The target, a UPF0033 domain-containing protein from a Clostridia bacterium, had this sequence: MREIDVCGMSCPEPVIRTQQELKNITPGEKLRVLVDSDTARENITRLVTSKNLKMEVTKKEDYYALEIEA

The starting minibinder had this sequence: SEEEKKRKLRELYEKVKEFEDYYRRKGMLESEDFRSIFEFMLIEIKENDDPEAVKDIFREMLELIENGHSFYRKKFSKEQIEALKKVLRELLQ

A model of the two together, with the target as the first chain:
């Protein structure tokens, strides 16, 4: 499973990084994205929705783990 | 009103598409990072139901660019930065 950490990044870098990583994975693979803000989580959610992909959100103590299936 | 919000979102979407087409014709969308900014803006407009929330996002982007934030300064040429400022200023009028 590929993972990227976009904690601490400013708009729109978390989404741009996720968008670019999604192009690099094959269909059926999962991407995990670590985010530390509600805004970044919401923007990535809109990206995932726009692409009709599935995403699971896990809340951790200091961040969210977003698991996206290509 | 709900109808007014939909109209504002449609206007934002059309403005972004016009700028995207303009910069595509200039060959500037060959840059993946520059192209990705336009894709981001279109997604935010398409998937958000509040035009003011979308404008708040664009306003933050403009502020970061104007303050020389490293993501923008390191990833984009001076020409691309000026183009992004122009686009964002137009969207925020």

The site comprised a target loop, S10 to P12, and helical surfaces spanning E13 to K23 and N43 to K51. The binder laid its second helix across these surfaces, while its third and fourth helices met the loop. All structures and statements about binding here came from computation, not from experiment. Each design made one replacement in the working design, the best found so far, which was initially the starting sequence.

The first design changed F to Y at position 40, in the binder's second helix, where F40 lay against target C11, P12, V15 and N43. The replacement was predicted to weaken binding. Y40 kept P12 and V15 but traded C11 and N43 for I16, and binder I43 and E44 lost their packing against target R46. The added hydroxyl probably fitted poorly in this largely nonpolar spot.

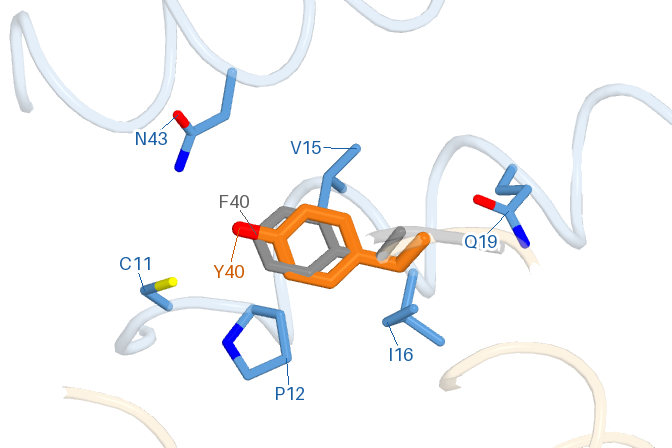
F to Y at position 40, with the old side chain gray, the new one orange, and target residues including P12, V15 and N43 blue. Each close-up shows one of several predicted models, with close polar atoms joined by dashes; a bond that most other predictions lack is treated as absent in the text.

In the fourth helix, F71 rested on target P12 and E13. With F to L at position 71, predicted affinity fell sharply. No reliable bound arrangement emerged, so the new contacts were unknown, but leucine may have lacked the flat face that an aromatic ring offers to proline.

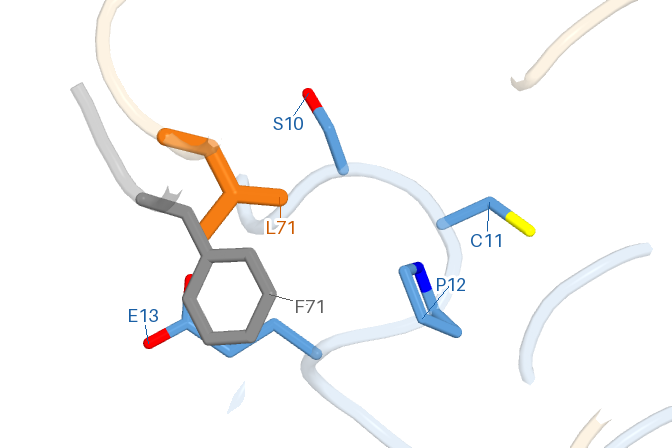
F to L at position 71, beside target P12 and E13.

The next design put F to L at position 40, removing the ring that met target C11, P12, V15 and N43. Computed binding went down steeply, and the binder could not be placed with confidence. Together with the tyrosine result, this suggested a pocket matched to phenylalanine in both shape and polarity.

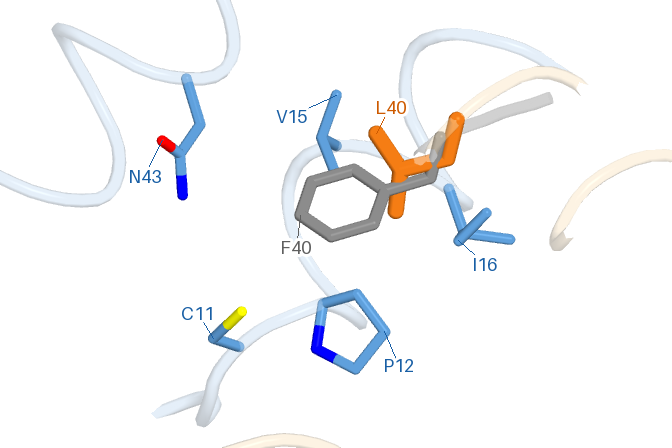
F to L at position 40, among target C11, P12, V15 and N43.

Binder E39, in the second helix, formed a hydrogen bond to target Q19 and a salt bridge to K51. Changing E to A at position 39 left predicted binding about the same. Alanine made no lasting contact, so those polar interactions apparently contributed little net benefit, as often happens where water competes for them.

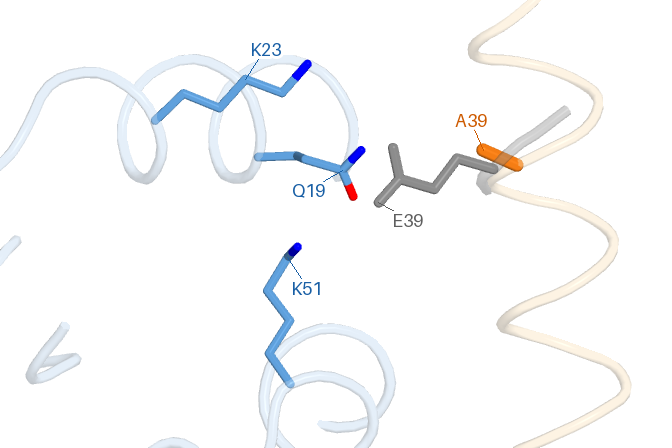
E to A at position 39, near target Q19 and K51.

The same link to target Q19 and K51 was altered by E to P at position 39, which was predicted to impair binding. Proline, like alanine, held no steady contact. The difference probably lay in the backbone, since proline lacks the amide hydrogen that a regular helix needs.

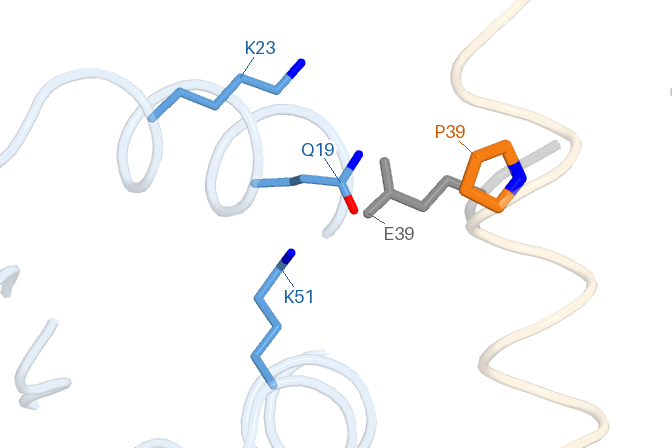
E to P at position 39, near target Q19 and K51.

Changing E to K at position 39 reversed the charge facing target Q19 and K51. Predicted affinity fell. The new lysine sat close to K51, and because alanine had been tolerated, repulsion was a likelier cause than loss of the salt bridge.

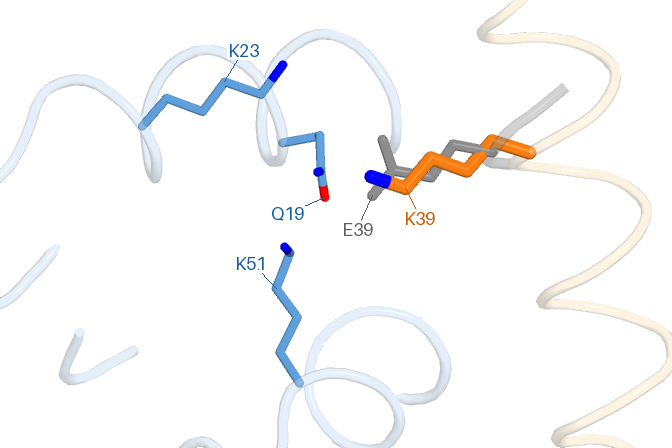
E to K at position 39, near target Q19 and K51.

One helical turn away, the small binder residue S36 touched target I16. After S to F at position 36, computed binding was essentially unchanged. The ring reached target Q20 as well as I16, but the extra contact brought no clear gain, and the starting sequence remained the working design.

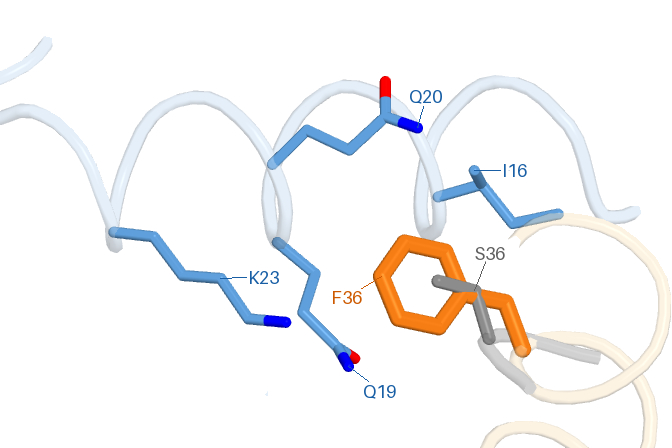
S to F at position 36, beside target I16 and Q20.

The following design changed E to R at position 63, a third-helix site with no persistent target contact. It was predicted to improve binding and became the working design. R63 made no such contact either, so the interface did not explain the gain; an effect on overall charge or on the binder's own fold was possible.

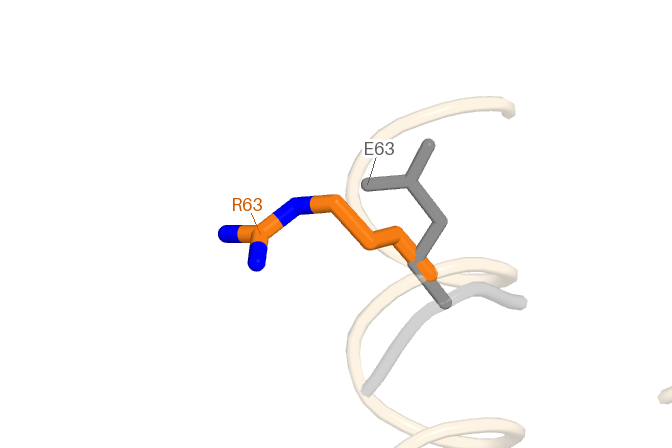
E to R at position 63, with no target residue near enough to be drawn.

With R63 in place, S to H at position 36 again replaced the serine touching target I16. This was predicted to diminish binding. Histidine kept I16 and formed a hydrogen bond to target K23, but binder R35 now lay near that lysine. Repulsion, or a polar ring beside nonpolar I16, may have outweighed the new bond.

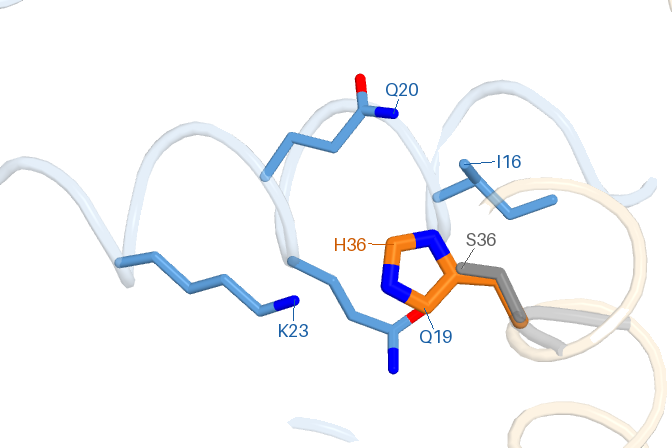
S to H at position 36, beside target I16 and K23.

Y72, in the binder's fourth helix, leaned on target P12 and hydrogen-bonded to the backbone of C11. Changing Y to F at position 72 made little difference to predicted affinity. The bond disappeared and several contacts shifted elsewhere, but the ring stayed on P12, suggesting that the hydroxyl was dispensable. The working design kept Y72.

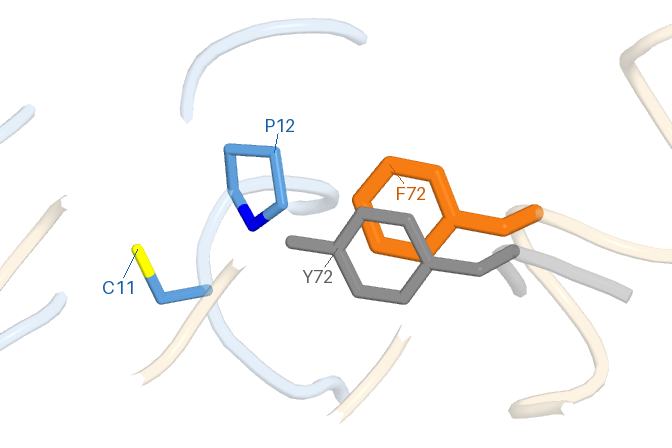
Y to F at position 72, beside target C11 and P12.

Next came I to N at position 57, where the third-helix isoleucine only grazed target C11, N43 and R46. Computed binding dropped greatly, even though asparagine gained a hydrogen bond to N43. The isoleucine probably supported the binder's hydrophobic core just behind the interface, a role poorly suited to a polar amide.

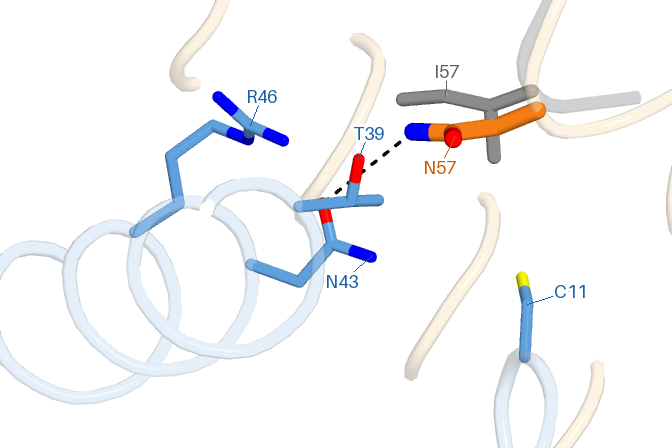
I to N at position 57, near target C11, N43 and R46.

Binder I37, in the second helix, sat against target P12. Changing I to F at position 37 was predicted to weaken binding severely. The ring lost P12 and merely brushed target I16, while binder F40 lost contact with target N43. The larger side chain seemed not to fit the space that isoleucine had filled.

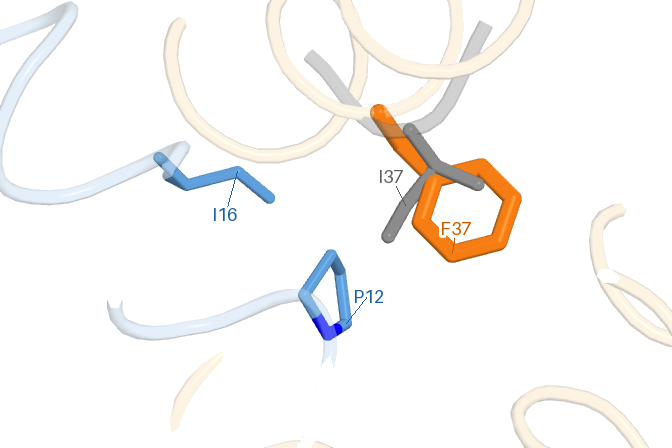
I to F at position 37, beside target P12 and I16.

In the loop after the second helix, binder N48 made only glancing contact with target R46. With N to Q at position 48, predicted affinity held roughly steady. The longer side chain settled against R46, apparently to little advantage, and was not carried forward.

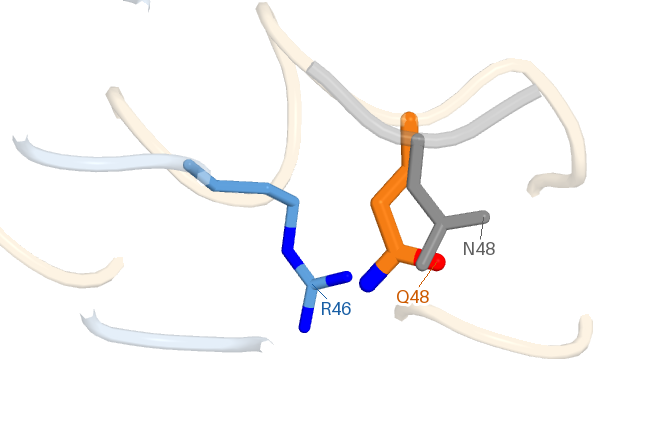
N to Q at position 48, beside target R46.

Another design changed E to Y at position 47, at the end of the second helix, where glutamate contacted target R46 and S50. It was predicted to strengthen binding, and Y47 joined R63 in the working design. Tyrosine kept these contacts and added target T49, while binder E44 and N48 packed against target N43 and R46, respectively. The broad ring probably covered this helical surface more fully.

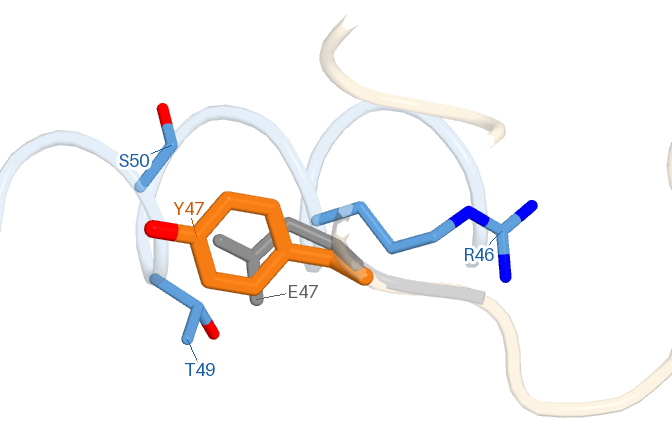
E to Y at position 47, against target R46, T49 and S50.

Binder N48 now rested on target R46, and N to G at position 48 removed its side chain. Computed binding scarcely moved. Glycine retained only a faint contact with R46, again implying that packing here mattered little. The working design retained N48.

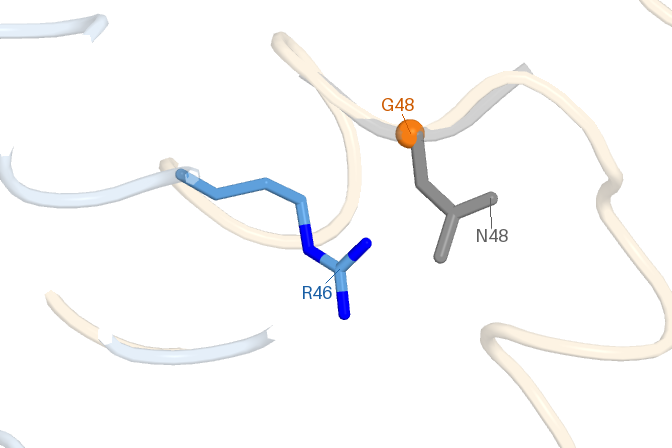
N to G at position 48, beside target R46.

Changing Y to I at position 47 replaced the ring lying across target R46, T49 and S50. Predicted affinity fell a long way, and no dependable model of the complex resulted. Since glutamate had also served here, hydrophobicity alone seemed insufficient; the short, branched isoleucine may have lacked the necessary reach.

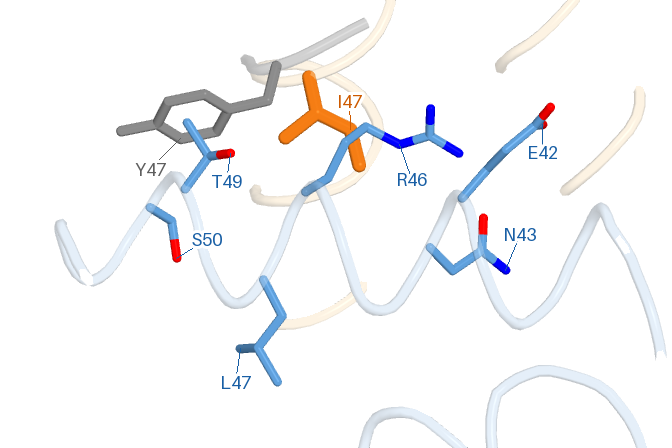
Y to I at position 47, overlaid on the earlier design's pose beside target R46, T49 and S50.

The serine against target I16 was then changed by S to L at position 36. This was predicted to boost binding, and L36 entered the working design. Leucine contacted target I16 and Q20, binder I37 also reached I16, and binder E39 formed its salt bridge with target K51. Phenylalanine had touched the same residues without benefit and histidine had fared worse, so a moderate, aliphatic shape probably fitted best, although those comparisons used earlier working designs.

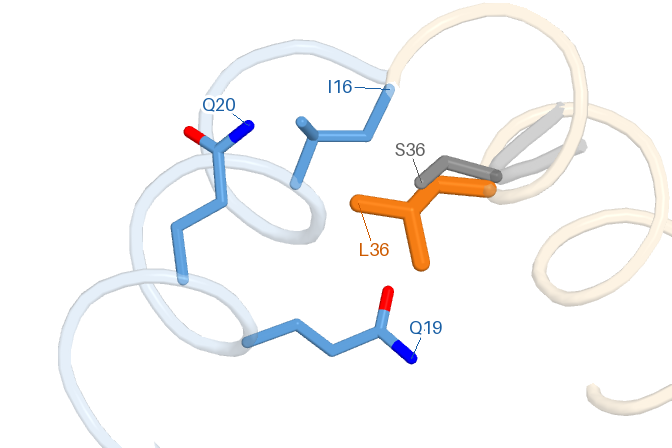
S to L at position 36, beside target I16 and Q20.

Early in the second helix, binder E32 formed a salt bridge with target K23. On changing E to R at position 32, computed binding went down. Arginine lay against target Q20 instead, and binder R35 was no longer close to K23. Losing the attraction to that lysine apparently cost more than these changes returned.

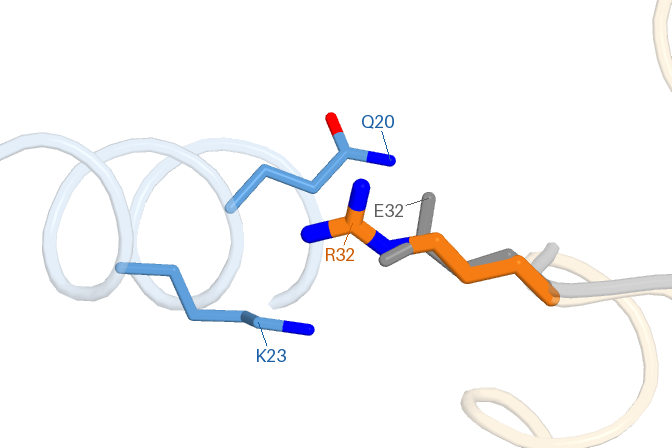
E to R at position 32, near target Q20 and K23.

Binder I43, also in the second helix, nestled among target R46, L47 and S50. Changing I to D at position 43 was predicted to impair binding greatly. Aspartate hydrogen-bonded to S50, but the packing vanished, as did the salt bridge from binder E39 to target K51 and the contact of binder M61 with target P12. Placing a charge against nonpolar L47 was probably costly.

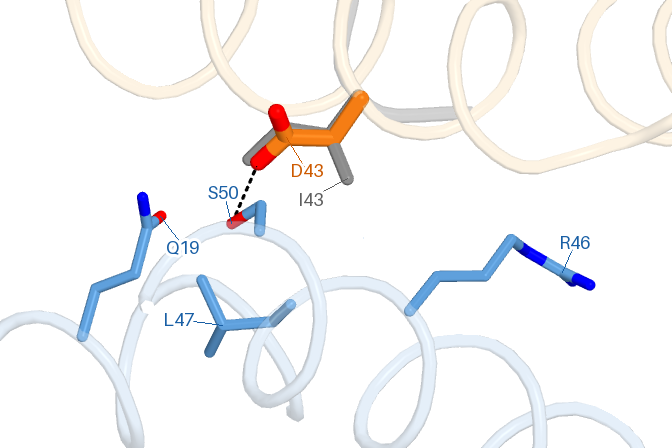
I to D at position 43, among target R46, L47 and S50.

The best design overall combined S to L at position 36, E to Y at position 47 and E to R at position 63, and its predicted binding was far better than that of the start. Its sequence was: SEEEKKRKLRELYEKVKEFEDYYRRKGMLESEDFRLIFEFMLIEIKYNDDPEAVKDIFREMLRLIENGHSFYRKKFSKEQIEALKKVLRELLQ

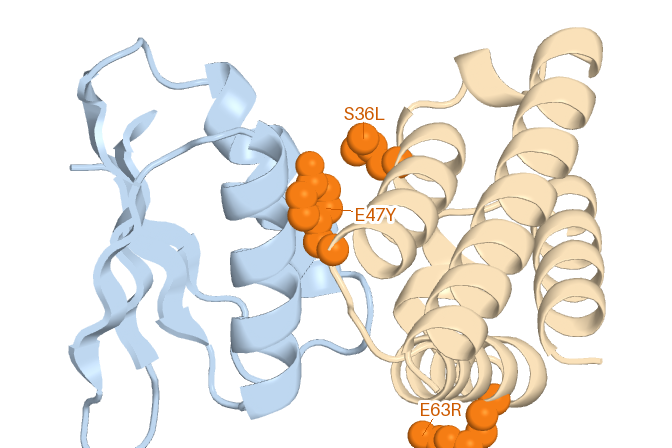
The final complex, with the target pale blue, the binder pale orange and the side chains that differ from the start as orange spheres.

For this target, the predictions favored a helix with a closely fitted nonpolar face: L36 against target I16 and Q20, I37 against P12 and I16, F40 among C11, P12, V15 and N43, and I43 against R46, L47 and S50. They also favored aromatic rings on either side, with binder Y47 over target R46, T49 and S50, and binder F71 and either Y or F at position 72 around target P12. Behind the interface, hydrophobic I57 was preferred in the binder. So were an acidic residue at position 32, facing target K23, and, for unclear reasons, arginine at position 63.

Binder positions 39 and 48 were more forgiving, although position 39 accepted neither proline nor a positive charge beside target K51. The predictions argued against reshaping binder I37 or F40, exchanging the rings at positions 47 and 71 for aliphatic chains, and giving up the nonpolar side chains at positions 43 and 57 for a new hydrogen bond.